Student: What chemical problem does this site pose for a binder?

Tutor: The target, a DUF6572 domain-containing protein from Gammaproteobacteria, offers a strand edge with backbone groups available for hydrogen bonding, beside a surface that mixes hydrocarbon, small polar side chains and charges. A binder has to cover the greasy parts without leaving polar groups buried and unpaired. Every structure and change in binding discussed here is computed from modelled interfaces, and none is measured.

Student: Here are the starting sequences.

Target: MSIEQIEVIDAIGIDKETNEVVLTISDHLPWDDEHMFLLQDKLNTYLEFIESEQLNDVYPEALNRSVRINITCAYELSEFAFEFVQNVKNLGVNLTYDVLKS

Binder, a 68-residue minibinder: QPEPLALRFLELPGDPEERERFIDRAERKLRREYGESEEAAEFIEFIRRLFEQLTDRFDADVRDFLEQ

Predicted complex (target, then binder):
Amino acid sequence: MSIEQIEVIDAIGIDKETNEVVLTISDHLPWDDEHMFLLQDKLNTYLEFIESEQLNDVYPEALNRSVRINITCAYELSEFAFEFVQNVKNLGVNLTYDVLKS
Amino acid sequence: QPEPLALRFLELPGDPEERERFIDRAERKLRREYGESEEAAEFIEFIRRLFEQLTDRFDADVRDFLEQ
């Protein structure tokens, strides 16, 4: 389970604080151009999963809940990666990230 | 033309002892697949911490990579 498995949803859960359904991308890679392509493809998979009603079939608890995508990263985002995330949010995608310290 | 995703998920245990056993099993599987390199150790540590965050903050299911 990782960002390298483009067609895999790594984790699904309910955020205990916000009550949202959160789809997590497991992102262990250092930031470079190849990583940016993987992230874009991984996000497209997640968005199709949400839009195609597959989420509700696989995880019925998602019904009538807001959905958030969270990227859990091993490395601090580069400036370009940060801009990419902001641009996706500006398109109306409920997207967050966090960085796990080593 | 969305394609169906074949998804199988495992519920992460809420009980601390069951959770630790699950994480240890996952770590052993990852060591078999990735070996003993420093890069493998860093990846396994990241996955362990990810699972801890997922159980602490979310009622989370993870993709089944512990298959037979």
């Amino acid at each position: 389970m990782s960002i390298e498995q483009i067609e895999v949803i790594d984790a699904i859960g309910i955020d205990k604080e916000t009550n949202e359904v959160v789809l997590t991308i497991s992102d262990h890679l250092p930031w470079d151009d190849e990583h940016m392509f993987l992230l874009q493809d991984k996000l497209n998979t997640y968005l199709e999963f949400i839009e195609s009603e597959q989420l509700n079939d696989v995880y019925p608890e998602a019904l009538n809940r807001s959905v958030r995508i969270n990227i859990t990263c091993a490395y601090e985002l580069s400036e370009f990666a940060f801009e990419f995330v902001q641009n996706v949010k500006n398109l109306g995608v409920n997207l967050t990230y966090d960085v796990l310290k080593s | 033309q969305p394609e169906p995703l074949a998804l199988r998920f495992l519920e992460l245990p809420g009980d601390p002892e069951e959770r630790e056993r699950f994480i240890d099993r996952a770590e052993r599987k990852l060591r078999r697949e990735y070996g003993e390199s420093e890069e493998a150790a860093e990846f396994i540590e990241f996955i362990r911490r990810l699972f801890e965050q997922l159980t602490d903050r979310f009622d989370a299911d993870v993709r089944d990579f512990l298959e037979q």

How do they fit together?

Tutor: The binder's second strand pairs with the target's backbone at Asp10, Ile12 and Ile14. Its second helix lies across the target's Thr24, Ser26, His28 and Thr72, while its opening loop and first strand reach the target's Ile9, Phe49 and Val58. The best design so far serves as the parent sequence for each variant.

Student: What happens with E3D and P4V, in the binder's opening loop?

Tutor: The pair is predicted to be neutral, so the parent sequence stays. Binder position 3 has no lasting contact as either glutamate or aspartate. Val4 gains a contact with the target's Phe49 that Pro4 lacks, but an extra hydrophobic touch on a loop need not bring a net gain.

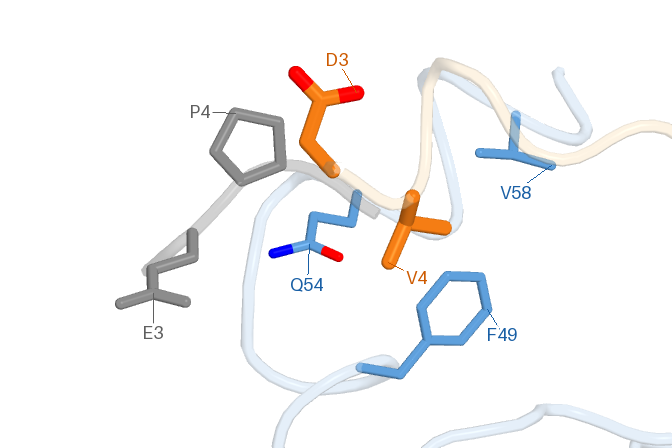
P4V and E3D are shown with the target's Phe49, Gln54 and Val58, with old side chains in gray, new ones in orange and target residues in blue. These views use one predicted model apiece and draw its polar contacts as dashes; the description keeps to bonds found in a majority of the models.

Student: How about L5S in that loop, with L54M in the second helix?

Tutor: This variant underperforms in silico and is dropped. The binder's Leu5 grazes a patch including the target's Ile9 and Phe49, while Leu54 rests against the target's Ala11 and Thr24. Serine removes hydrocarbon and methionine is more flexible than leucine, but the variant has no reliable placement, and either mutation could be responsible.

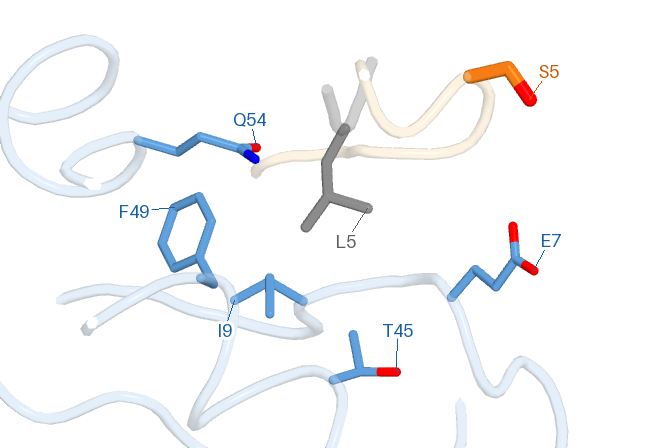
L5S is shown with the target's Glu7, Ile9, Thr45, Phe49 and Gln54.

Student: What does F46N do in the second helix?

Tutor: It is predicted to be severely damaging. In the parent sequence, the binder's Phe46 spreads across the target's Asp27, His28, Thr72, Cys73, Ala74 and Leu100. With asparagine, the model cannot settle on a binding arrangement. A small polar amide is presumably a poor substitute for that broad nonpolar ring.

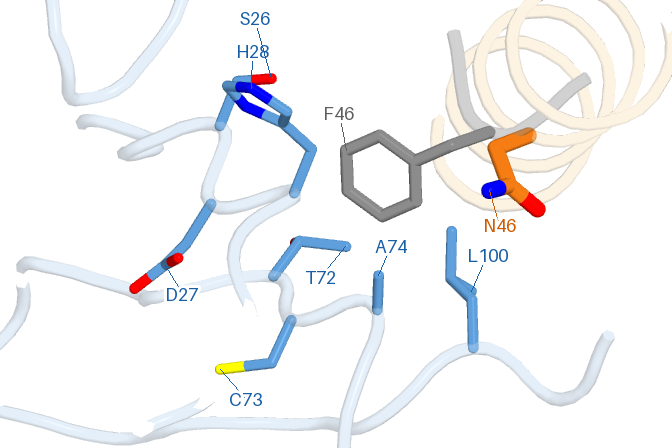
F46N is shown among the target's Ser26, Asp27, His28, Thr72, Cys73, Ala74 and Leu100.

Student: And L50I in the same helix, with R63K in the second strand?

Tutor: Together they are predicted to be strongly deleterious. The binder's Leu50 sits against the target's Ser26 and Thr72. Its Arg63 lies along the target's Val8 and Asp10, with a backbone hydrogen bond to the latter. Both mutations preserve the general chemistry, yet the variant's position becomes uncertain, and the contacts do not explain why.

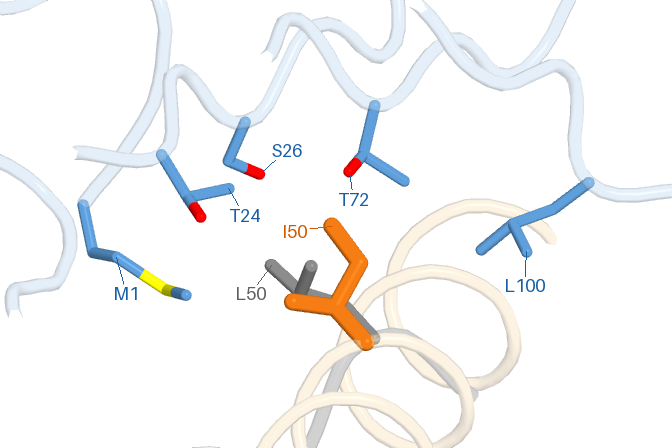
L50I is shown with the target's Met1, Thr24, Ser26, Thr72 and Leu100.

Student: What about F46M with D61Q, again in the helix and the strand?

Tutor: That variant underperforms badly in silico, and no dependable complex emerges. Methionine keeps binder position 46 hydrophobic but gives up the flat ring. The binder's Asp61 bonds to the target's Ile12 through its backbone, which glutamine could in principle do too. That makes the missing ring a suspect, though the pair cannot establish it.

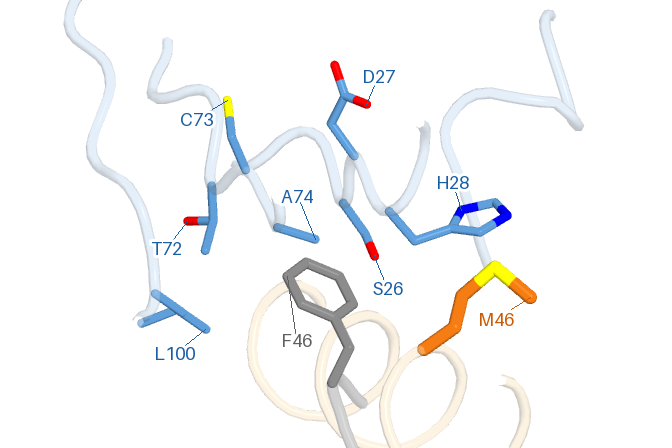
F46M is shown beside the target's Asp27, His28, Thr72, Cys73, Ala74 and Leu100.

Student: How does V62F fare in the second strand?

Tutor: It is predicted to be deleterious. The binder's Val62 touches the target's Met1, and with phenylalanine the binder has no convincing placement. Valine is compact and well suited to strands, so a ring may be awkward to accommodate this close to the paired backbones.

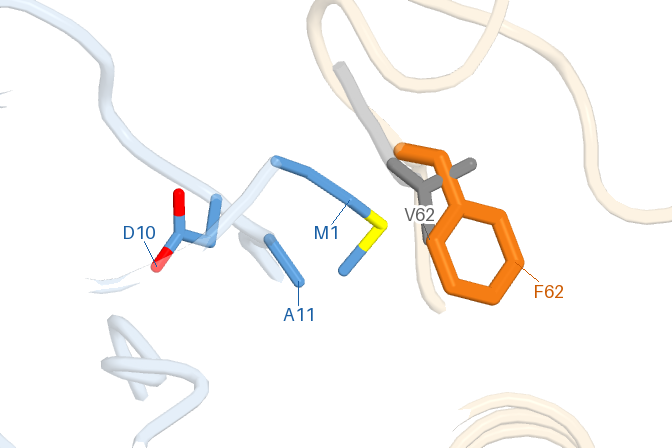
V62F is shown with the target's Met1, Asp10 and Ala11.

Student: What if F46L is combined with R63A?

Tutor: The combination is predicted to be damaging, so the parent sequence is still the starting design. Leucine offers less surface than the binder's Phe46 to the patch around the target's His28, and alanine removes most of the side chain lying along the target's Val8 and Asp10. The resulting arrangement is too uncertain to separate those effects.

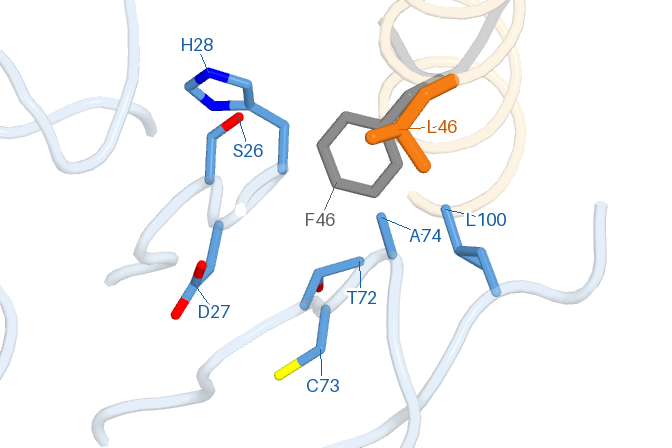
F46L is shown near the target's Asp27, His28, Thr72, Cys73, Ala74 and Leu100.

Student: What comes of L50V in the helix and F58Y in the strand?

Tutor: This variant outperforms in silico and becomes the parent sequence. The binder's Val50 only brushes the target's Ser26 and Thr72, where leucine sat more firmly, along with Met1 and Leu100. Its Tyr58 keeps phenylalanine's contacts with the target's Ile14, Asp15 and Val22. A smaller residue might ease the helix's fit, or a hydroxyl might suit the partly polar surroundings, but no new hydrogen bond appears and neither mutation can take the credit alone.

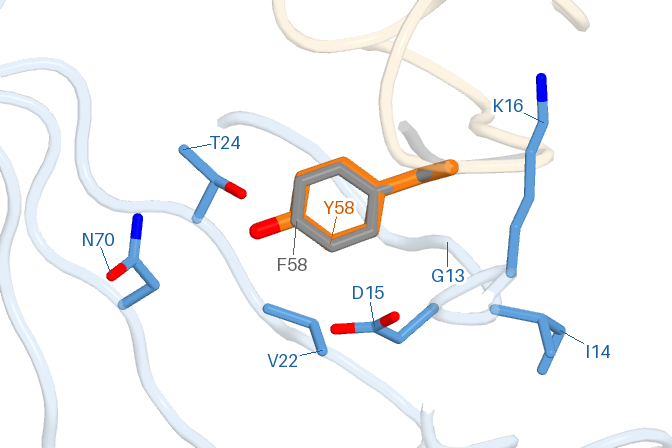
F58Y is shown with target residues including Ile14, Asp15, Val22, Thr24 and Asn70.

Student: What is the effect of F43L in the second helix?

Tutor: It is predicted to be highly deleterious. The binder's Phe43 lies against the target's Ser2 and His28, and with leucine the model loses confidence in the complex. Since leucine is also hydrophobic, the likely requirement is the ring's reach or flat shape, which can suit a neighboring histidine.

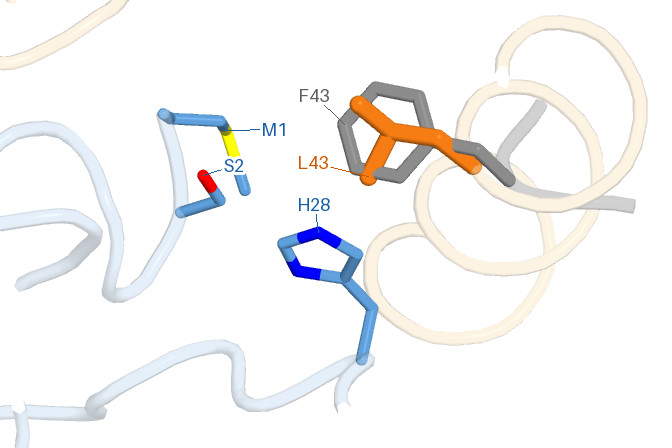
F43L is shown with the target's Met1, Ser2 and His28.

Student: And D61G in the strand, with F65N in the loop after it?

Tutor: The pair underperforms in silico and is set aside. Binder position 65 has no persistent contact in either this parent or the variant, but Gly61 loses the backbone hydrogen bond to the target's Ile12. The binder shifts, and its Arg63 leaves the target's Val8 and Asp10 for Val58 and Tyr59. Glycine's flexibility plausibly loosens the strand pairing, although F65N may contribute.

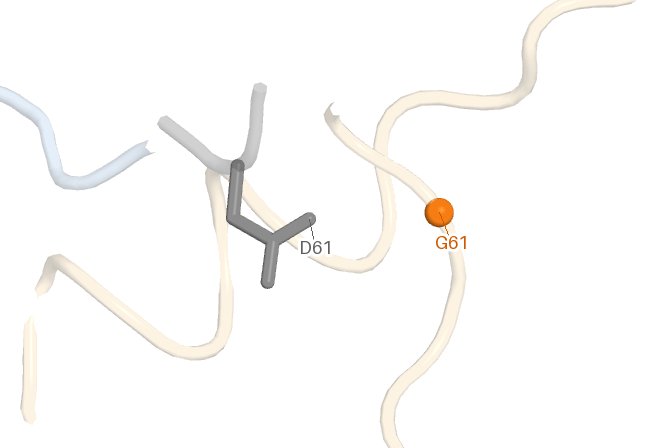
D61G is shown with no target residue close enough to be drawn.

Student: How do L5N in the opening loop and R63Q in the strand turn out?

Tutor: They are predicted to be advantageous, and both join the parent sequence. The binder's Asn5 gives up leucine's contacts with the target's Ile9 and Phe49. Its Gln63 keeps arginine's contacts with the target's Val8 and Asp10, including the backbone hydrogen bond. Those changes do not explain the gain, but they suggest that neither the leucine nor the positive charge is essential.

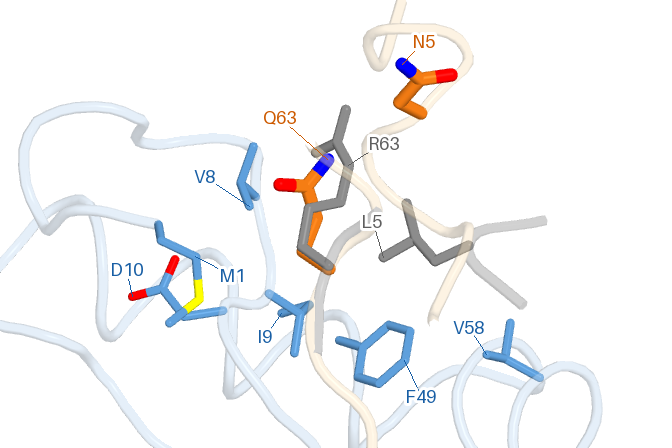
R63Q and L5N are shown with the target's Met1, Val8, Ile9, Asp10, Phe49 and Val58.

Student: What does Q63V do at that same strand position?

Tutor: It is predicted to be tolerated, with no clear gain, so glutamine stays. The binder's Val63 preserves the contacts with the target's Val8 and Asp10 and adds Met1. Elsewhere, the binder's Arg57 gains a salt bridge to the target's Asp15, while its Ile47 and Phe65 lose touch with the target's Met1. The backbone bond at position 63 survives, which may be why such different side chains serve about equally.

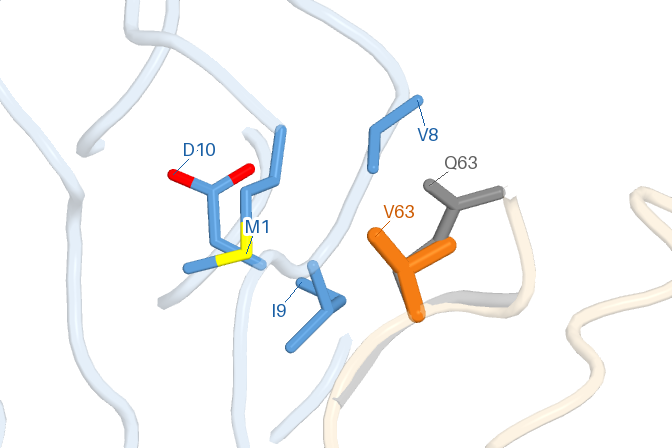
Q63V is shown with the target's Met1, Val8, Ile9 and Asp10.

Student: What about A6G in the opening loop, with V62Y?

Tutor: This variant is predicted to be very damaging. The binder's Gly6 loses alanine's light contacts with the target's Glu7, Val8 and Ile9. Its Tyr62 skims the target's Asp10 and Ala11, as valine does, but no longer meets Met1. Together with V62F, this suggests that rings fit poorly here, though a floppier loop could add to the loss.

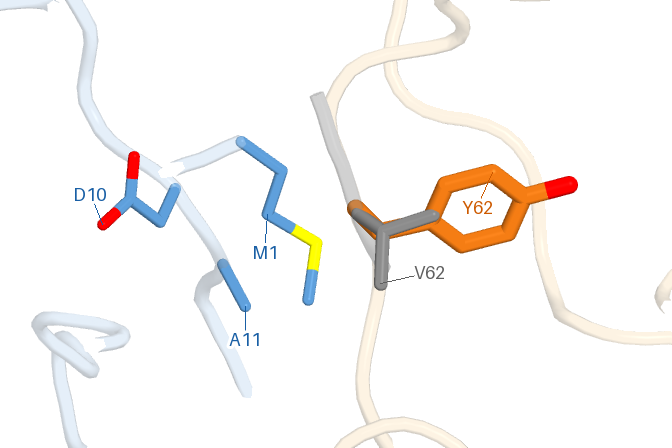
V62Y is shown with the target's Met1, Asp10 and Ala11.

Student: How does the binder respond to F9N in its first strand and R49Q in its second helix?

Tutor: It underperforms in silico by a wide margin. The binder's Phe9 covers the target's Ile9, Ile12 and Val58, whereas Asn9 holds none of them, and the binder's Leu7 also loses the target's Phe49. Meanwhile, the binder's Gln49 lacks arginine's hydrogen bond to the backbone of the target's Lys101 and only grazes that stretch. Uncovering a hydrophobic patch and losing a hydrogen bond could each be costly.

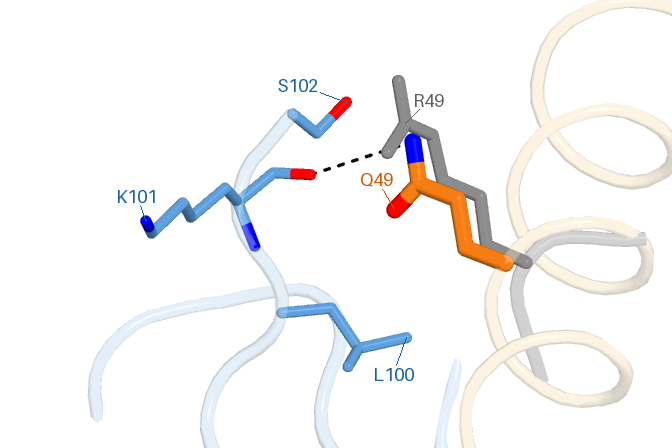
R49Q is shown with the target's Leu100, Lys101 and Ser102.

Student: What happens when F46M is paired with F51H, also in the second helix?

Tutor: The pair is predicted to be severely deleterious, and the binder cannot be placed with any assurance. Besides losing its ring at position 46, the binder trades Phe51, which contacts the target's Met1, for a more polar histidine. Both variants containing Met46 do poorly, but each carries a second mutation.

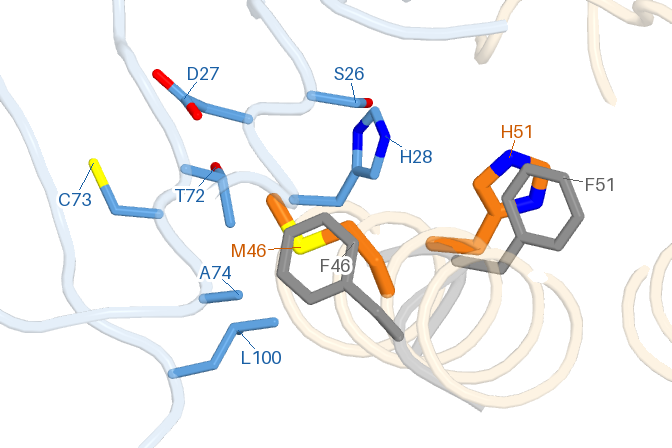
The F46M and F51H variant is shown near the target's Asp27, His28, Thr72, Cys73, Ala74 and Leu100.

Student: And F46V by itself?

Tutor: It underperforms sharply in silico, again with no trustworthy arrangement. Valine is nonpolar, but probably too short to span the target's surface from His28 to Leu100 as the binder's Phe46 does. With no accompanying mutation, this shows that hydrophobicity alone does not satisfy the model here.

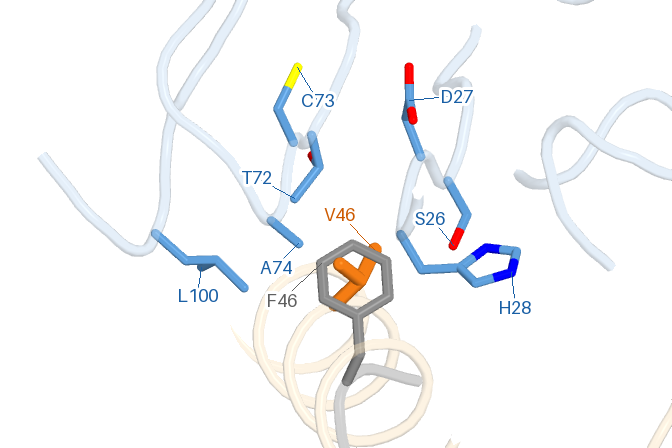
F46V is shown among the target's Ser26, Asp27, His28, Thr72, Cys73, Ala74 and Leu100.

Student: What does Q53F do, further along that helix?

Tutor: It is predicted to be beneficial and is carried forward. The binder's Gln53 hydrogen-bonds to the target's Thr72 and Asp98, while Phe53 lies against both and also reaches Leu100. Nearby, the binder's Phe46 lets go of the target's Thr72, and its Leu54 of the target's Ala11. Exposed hydrogen bonds compete with water, so covering nonpolar surface with a ring may be worth more than the bonds it replaces.

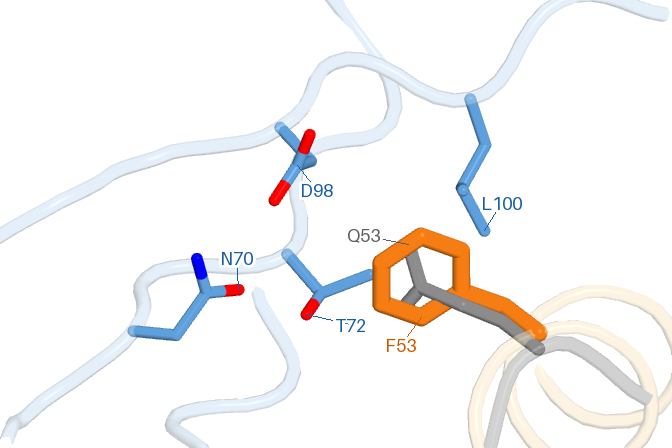
Q53F is shown with the target's Asn70, Thr72, Asp98 and Leu100.

Student: Which design is best overall?

Tutor: The one carrying L5N, L50V, Q53F, F58Y and R63Q. It far outperforms the starting design in silico, and its interface is predicted with confidence.

Final binder: QPEPNALRFLELPGDPEERERFIDRAERKLRREYGESEEAAEFIEFIRRVFEFLTDRYDADVQDFLEQ

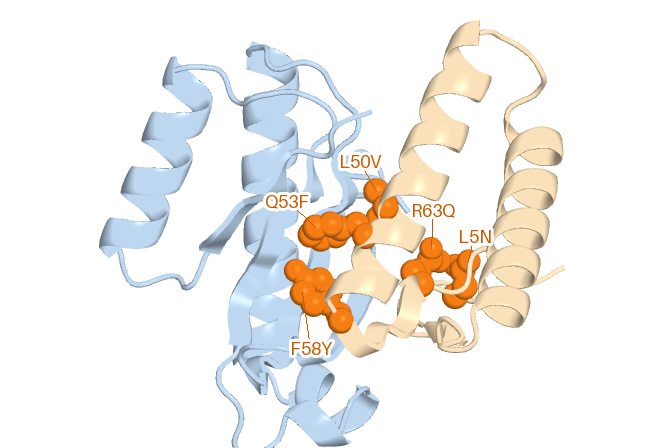
The whole final complex is shown with the target in pale blue, the binder in pale orange and side chains that differ from the start as orange spheres.

Student: So what does this target want from a binder?

Tutor: The predictions favor a paired strand flanked by aromatic side chains. Binder positions 59, 61 and 63 bond through their backbones to the target's Ile14, Ile12 and Asp10, with glutamine or valine acceptable at 63 and compact valine preferred at 62.

The best-supported rings are the binder's Phe43 and Phe46 around the target's His28, and its Phe53 over the target's Thr72, Asp98 and Leu100. With evidence only from paired mutations, the predictions also favor keeping the binder's Phe9 on the target's Ile9, Ile12 and Val58, its Tyr58 on the target's Ile14 and Val22, and its Val50, Phe51 and Arg49.

They argue against replacing the rings at binder positions 43 and 46 with aliphatic residues, putting a polar amide at 46 or a ring at 62, and, less certainly, placing glycine in the pairing strand.